# A helical minibinder against a zinc-binding dehydrogenase

The starting design is a 69-residue minibinder with three helices, set against a zinc-binding dehydrogenase from Enterobacteriaceae. All structures and outcomes here are computed predictions, and none is measured.

Target sequence: ECFAIGAHAVRRAEIKAEQNVLVVGAGPIGLATAAIARAKGAHVVVADIDCLRRQHVVDHLAINVFDPTQEGFIAALSEVFGGELACVVLDATGNKASMSHDVNLIRHGGKIVFIGLYIGELVIDDPTFHKKETTLLSS

Starting design: HSESEREHRRRILRVVDRMAERILSYDEDDEGFRFEDEEERQFALDMLEIFARRAIRAGISEEFLEMFV

Computed backbone of the complex, before any changes:
Amino acid sequence: ECFAIGAHAVRRAEIKAEQNVLVVGAGPIGLATAAIARAKGAHVVVADIDCLRRQHVVDHLAINVFDPTQEGFIAALSEVFGGELACVVLDATGNKASMSHDVNLIRHGGKIVFIGLYIGELVIDDPTFHKKETTLLSS
Amino acid sequence: HSESEREHRRRILRVVDRMAERILSYDEDDEGFRFEDEEERQFALDMLEIFARRAIRAGISEEFLEMFV
Repeated sequence: ECFAIGAHAVRRAEIKAEQNVLVVGAGPIGLATAAIARAKGAHVVVADIDCLRRQHVVDHLAINVFDPTQEGFIAALSEVFGGELACVVLDATGNKASMSHDVNLIRHGGKIVFIGLYIGELVIDDPTFHKKETTLLSS
Repeated sequence: HSESEREHRRRILRVVDRMAERILSYDEDDEGFRFEDEEERQFALDMLEIFARRAIRAGISEEFLEMFV
């Protein structure tokens, strides 16, 4: 099921080869999504706050992974993406704080795809959302 | 040596076969996930094939793959 959900998200985001893609959340859905995005030819990075999950990504998928709460995360992300931020952020956390923060992780013209479900209201910084000409999708 | 590697490949392929069967069976009586159309189902199968080839080359454990079933 996780693989099918990941495939749906990657297709809905219209991910193409060579795009810089960040997957937030390294649970089963996030990992499937990251694996599929990489199979599509994207440059994939994973972010998760849990150190055991991050080690799991390195050990099994050999995908760059960061703690998104660590100082310097955005700089590290930009360095890996060749000086820009993510073309697409796929958020599989279902976490309000993570989902609300994603607008800061995309480049101008970037997309955010919510795969994880959060039951409640989300608040997005509108000036940033507008300035970046953000696309927001649900999956 | 190589018998251990062939056995590992066979175990991975059995998990992959189960994942493919799941992909082929969605929409039958599933109240949750459904593919948008047959092109999406085929996309999922194509991505699974690429993923499987990499998993075999990289020596990914059968246990890790089970999380995706």

The binder covers a largely helical, hydrophobic surface. Its M19, M47, L48 and F51 gather around target F3, while F43 lies between target A7, V10 and I36. On one side, binder E36, D37, E39 and E40 form salt bridges with target R11. On the other, helix 3 lays F64, M67 and F68 over the patch around target L31. Binder Y26, F33 and F35 cover target A4.

Each trial alters the parent sequence, meaning the best design up to that point.

## The acidic patch and the loops

Trial 1 is E40R+V69S. Binder E40 hydrogen-bonds to target H8 and pairs with target R11, while the backbone of V69 bonds to that of target E1. With E40R+V69S in place, the target is predicted to be engaged far worse than by the parent sequence. The variant cannot be placed reliably. An arginine facing target R11 would turn attraction into repulsion, although V69S may share the blame.

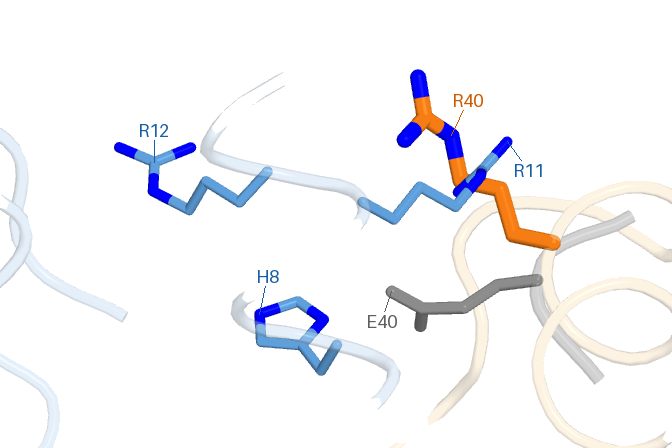
E40R laid over the parent's pose near target H8, R11 and R12, with the old side chain gray, the new one orange and target residues blue. Here and below, any dashes link polar atoms that lie close in one sampled model; the text follows the consensus of the predictions, so the two can differ.

Trial 2 is D27G, at a loop position with no lasting hold on the target. Set against the parent sequence, the variant shows superior predicted binding, and D27G is carried forward. Glycine makes no contact either, but binder I23 and F68 now reach target F3, and Y26 reaches target I5. Y26 loses its hydrogen bond, and F33 leaves target A4 and I5. Glycine's backbone freedom may let the loop settle differently.

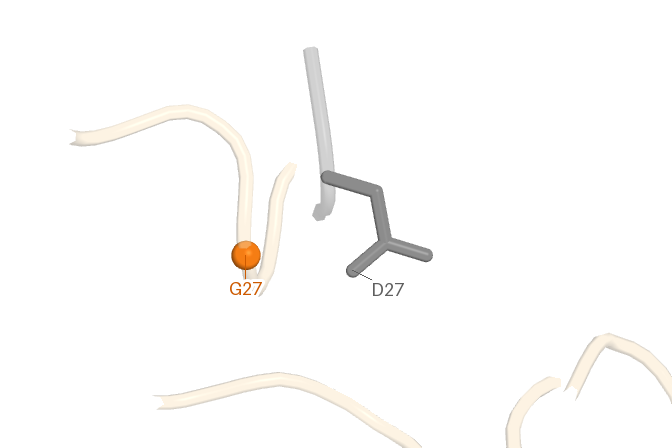
D27G, with no target residue near enough to draw.

Trial 3 is V69L. In the new parent, this terminal valine only grazes target E1. The replacement appears inconsequential for predicted binding and is not kept. L69 makes a backbone hydrogen bond with target E1, and the Y26 bond returns. A backbone bond needs no particular side chain, which may explain why two similar aliphatic residues serve equally.

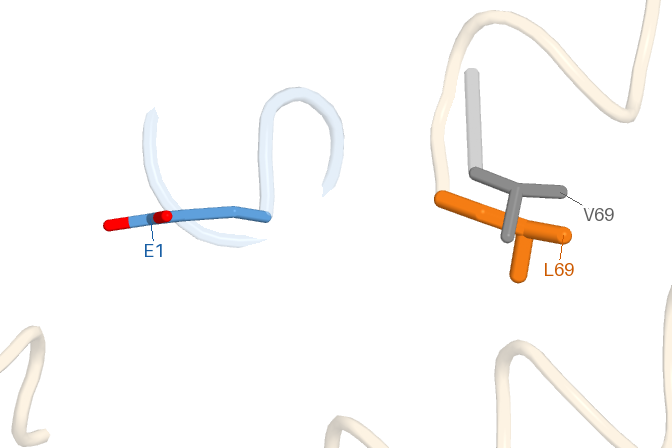
V69L beside target E1.

## The hydrophobic centre and helix 3

Trial 4 is F51D. The binder's ring rests against target F3 and A35. With F51D in place, modelled engagement is far worse than with the parent sequence, and no dependable arrangement of the complex emerges. Aspartate probably fails twice over: it removes a broad nonpolar surface and puts a charge where shedding water is costly.

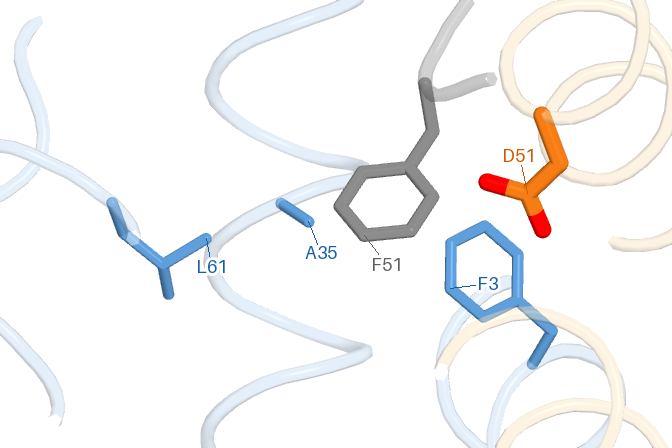
F51D laid over the parent's pose, with target F3, A35 and L61.

Trial 5 is M67L, where methionine contacts target P28 and L31. The variant's computed binding is inferior to that of the parent sequence. L67 only brushes target C2, P28 and H56, and no longer meets target L31. Leucine is similarly hydrophobic, but shorter and branched, so it probably cannot follow the surface as the flexible methionine does.

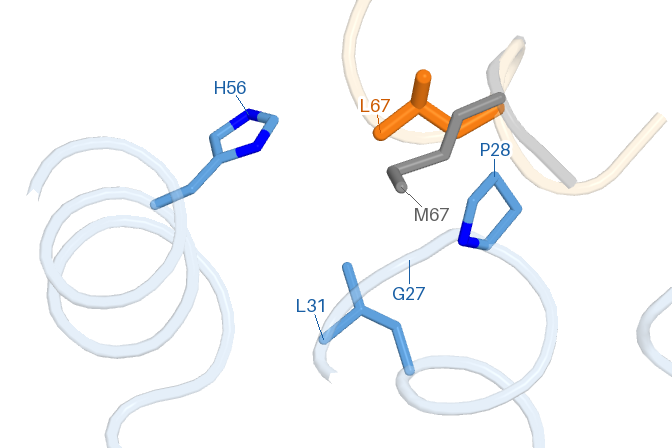
M67L near target G27, P28, L31 and H56.

Trial 6 is R53P+F68L. Binder R53 has no persistent partner on the target, while F68 touches target F3, L31 and A32. The pair appears favorable to predicted binding, and both replacements join the parent sequence. L68 sits against target P28 and A32 and makes a backbone hydrogen bond with target F3. Binder Y26 regains its bond to target E1, and F33 meets target E1 and A4, though M67 leaves target L31 and R54 eases off target R38.

The smaller leucine may let the backbone approach more closely. P53 makes no contact, but proline could reshape helix 2, so the credit cannot be divided.

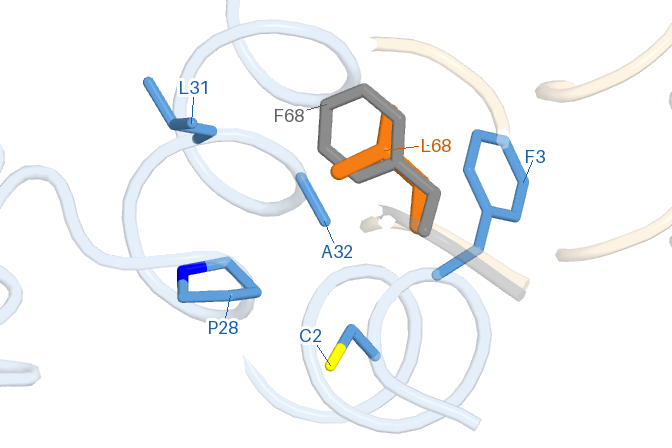
F68L among target C2, F3, P28, L31 and A32.

## Along helix 2 and into helix 3

Trial 7 is R54W. The binder's arginine now only skims target R38 and A39. With R54W in place, the target is expected to be engaged far worse than by the parent sequence. Tryptophan does settle against both residues, and binder S61 gains a hydrogen bond to target H60. Across the interface, however, E36 and D37 lose their salt bridges to target R11, and F33 leaves target H8. The bulky ring may tilt the binder, buying local contact at a distant cost.

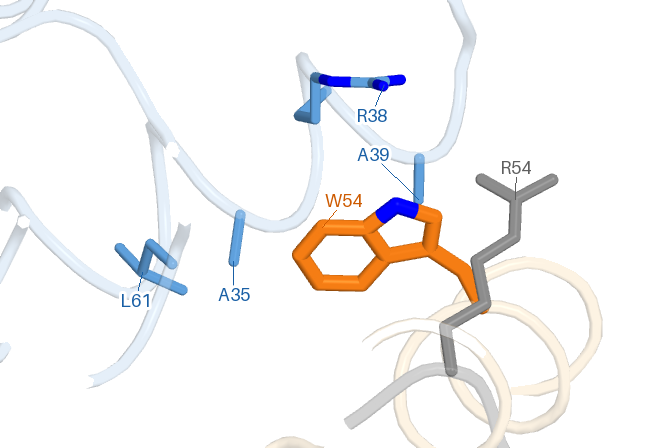
R54W beside target A35, R38, A39 and L61.

Trial 8 is R54W+A58R, changing the same lightly engaged arginine and an alanine with no regular target contact. Against the parent sequence, predicted binding is far inferior. W54 contacts target R38, A39 and L61, while R58 brings a like charge near target R38. Binder E36 again loses target R11, and F43 parts from target I36 and K40. Tryptophan alone already produces a large loss, so repulsion need not be invoked.

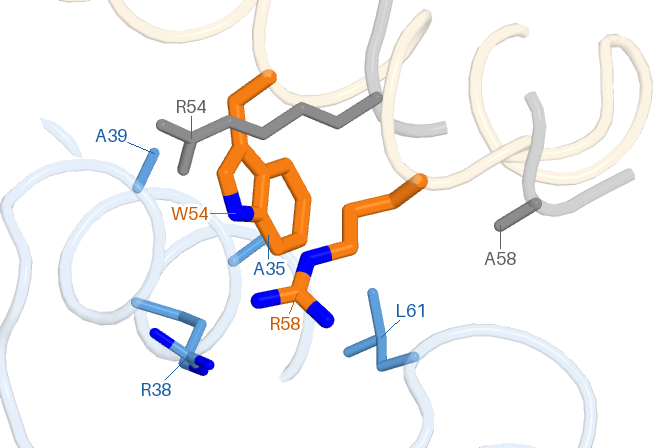
R54W+A58R with target A35, R38, A39 and L61.

Trial 9 is E38D, at a binder position that does not engage the target. The replacement seems to make little difference to predicted binding and is not adopted. D38 keeps the charge and likewise makes no contact. Binder E40 loses its salt bridge to target R11, perhaps tolerably because other acids remain there.

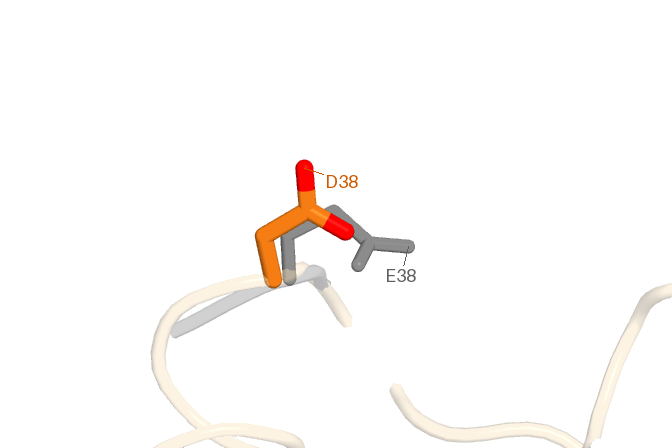
E38D, with no target residue within drawing range.

Trial 10 is R54W+S61P. Binder R54 lies at the edge of target R38 and A39, and S61 grazes target H60. With both replacements in place, modelled engagement is worse than with the parent sequence. W54 meets target A35, R38 and A39, and P61 rests on target H60, but E36, D37 and E39 all lose target R11. Proline may soften the penalty of tryptophan, though the contacts do not show how.

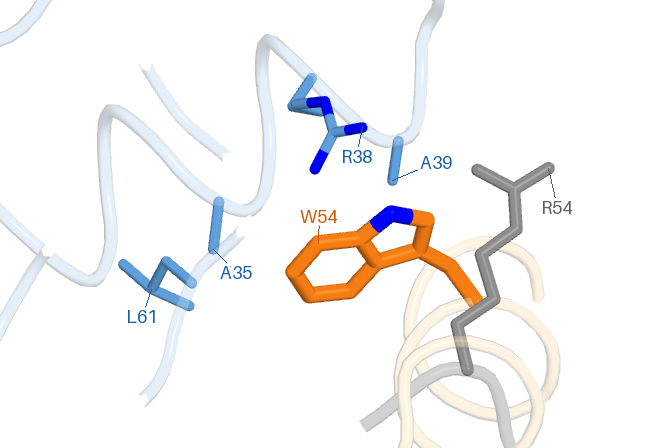
R54W near target A35, R38, A39 and L61.

Trial 11 is R54H+F64L. Alongside the marginal contacts of R54, binder F64 covers target L31, H60 and L61. The variant's computed binding is inferior to the parent's. H54 has no sustained contact, L64 exchanges target L61 for H56, and the E40 salt bridge disappears. Leucine may fill this patch less well than a ring, but neither replacement is tested alone.

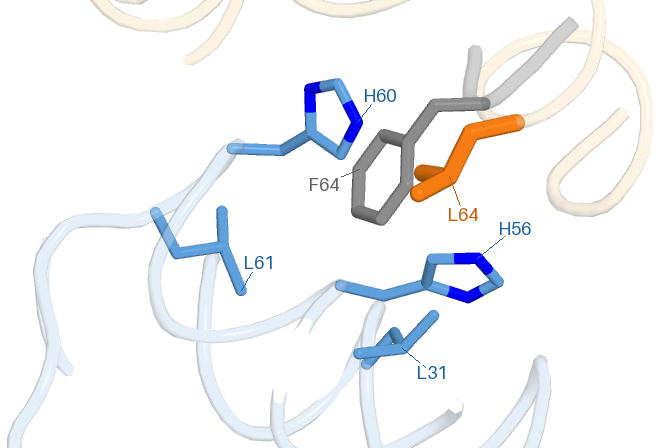
F64L among target L31, H56, H60 and L61.

Trial 12 is E39Y+F51L. Binder E39 pairs with target R11, and F51 lies on target F3 and A35. The combination appears unfavorable to predicted binding. Y39 gives up the salt bridge and hardly reaches the arginine. L51 keeps both of the ring's partners and adds target I36 and A39, while binder I50 loses the latter. The missing charge or the missing ring could be responsible. Unlike aspartate, leucine preserves a defined complex, which fits a need for hydrophobicity here.

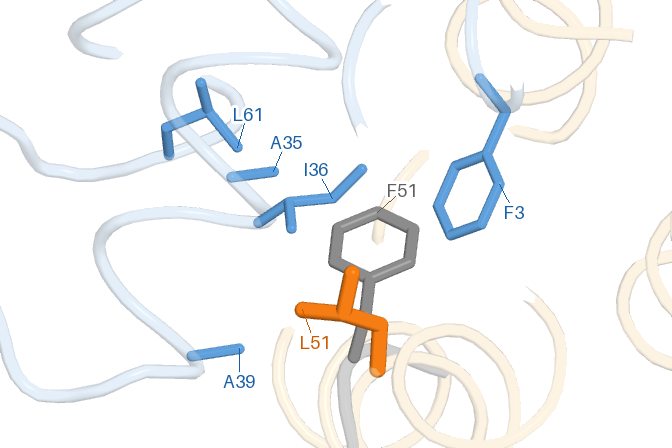
F51L with target F3, A35, I36, A39 and L61.

Trial 13 is A58R alone, replacing an alanine that stays clear of the target. With it in place, the target is predicted to be engaged about as well as by the parent sequence, which is retained. R58 approaches target R38 without altering other contacts. A flexible arginine at the rim can probably keep its charge solvated, and the result points to tryptophan as the main liability in trial 8.

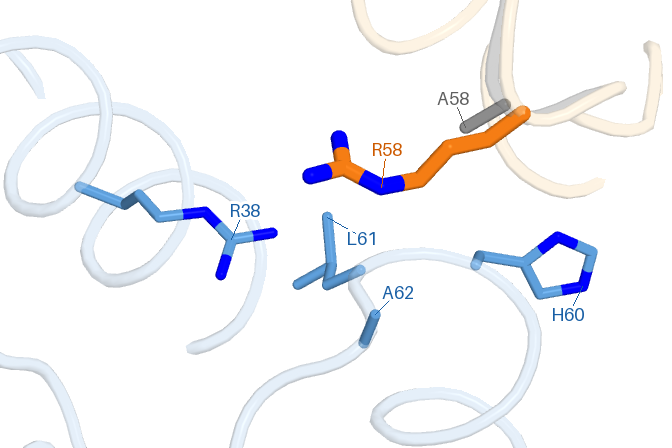
A58R near target R38, H60, L61 and A62.

## Around the target's first helix and the L31 patch

Trial 14 is Y26M+L68E. Binder Y26 touches target E1 and A4 and hydrogen-bonds to the backbone of E1. Binder L68 rests on target P28 and A32, with a backbone bond to target F3. Set against the parent sequence, the variant shows far inferior predicted binding, and its position on the target becomes uncertain. Methionine lacks tyrosine's ring and hydroxyl, while glutamate brings charge to a nonpolar site. Either could be damaging.

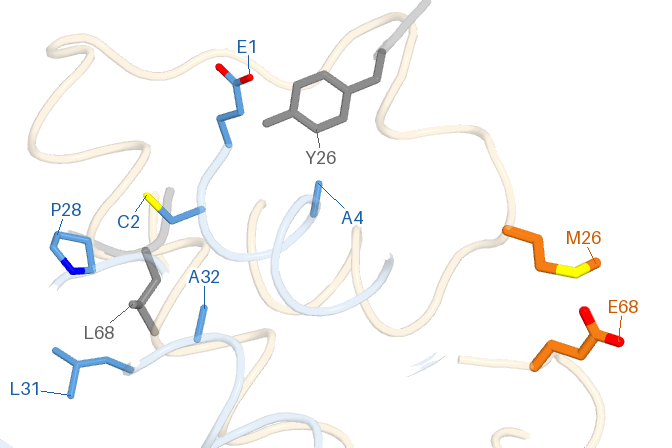
Y26M+L68E laid over the parent's pose, with target E1, C2, A4, P28, L31 and A32.

Trial 15 is E36W+F64M. Binder E36 forms a salt bridge with target R11, and F64 contacts target L31, H60 and L61. The pair appears strongly unfavorable to predicted binding. W36 lies on target A4 and H8, which binder F33 vacates, and M64 loses target L61. The Y26 hydrogen bond also goes, although binder R22 gains a salt bridge with target E1. Tryptophan may displace a useful ring while giving up a charge, and methionine may add to the loss.

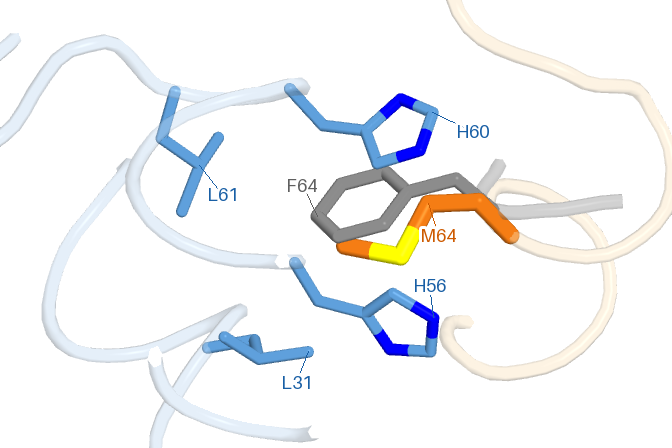
F64M among target L31, H56, H60 and L61.

Trial 16 is F33P+V69Q. Binder F33 spans target E1, A4, I5 and H8, and V69 shares a backbone hydrogen bond with target E1. With F33P+V69Q in place, predicted engagement is far worse than with the parent sequence, and no trustworthy docking results. Proline removes a broad contact and constrains the loop, making it a plausible cause. Yet both variants with a polar residue at binder position 69 fare badly, so glutamine cannot be cleared.

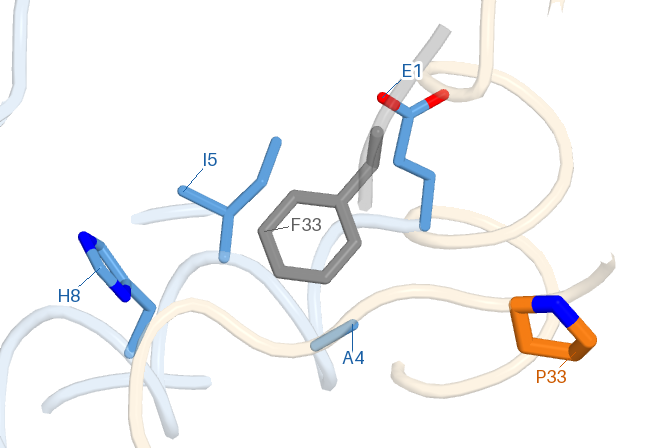
F33P laid over the parent's pose, beside target E1, A4, I5 and H8.

## What the target asks of a binder

The best design is D27G+R53P+F68L, from trial 6. Its interface is confidently modelled, and its predicted binding is far better than that of the starting design.

Final design: HSESEREHRRRILRVVDRMAERILSYGEDDEGFRFEDEEERQFALDMLEIFAPRAIRAGISEEFLEMLV

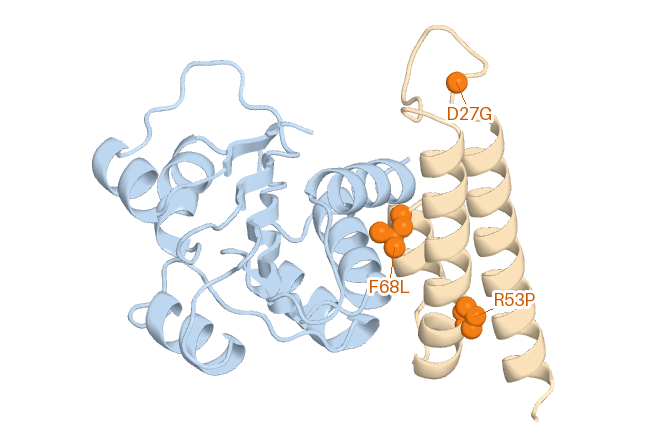
The final complex, with the target pale blue, the binder pale orange and side chains that differ from the start shown as orange spheres.

The predictions favor a hydrophobic centre around target F3, supplied by binder M19, I23, M47, L48 and F51, with F43 alongside. Of these, only position 51 is varied, and it appears to need a nonpolar side chain. Over target P28, L31 and A32, shape seems to matter too: methionine is preferred to leucine at binder position 67, and the best design has phenylalanine at 64 and leucine at 68.

At the edges, the predictions favor keeping aromatic Y26 and F33 over the target's first residues, the acids at 36, 37, 39 and 40 facing target R11, and an aliphatic residue at 69. Most of this evidence comes from paired replacements. Glycine is favored at binder position 27, and proline at 53 is supported only together with L68.

They disfavor charge in the nonpolar patches, tryptophan at binder position 54 and, less certainly, a positive residue opposite target R11. Added local contact is no guarantee of better predicted binding when established contacts elsewhere are lost.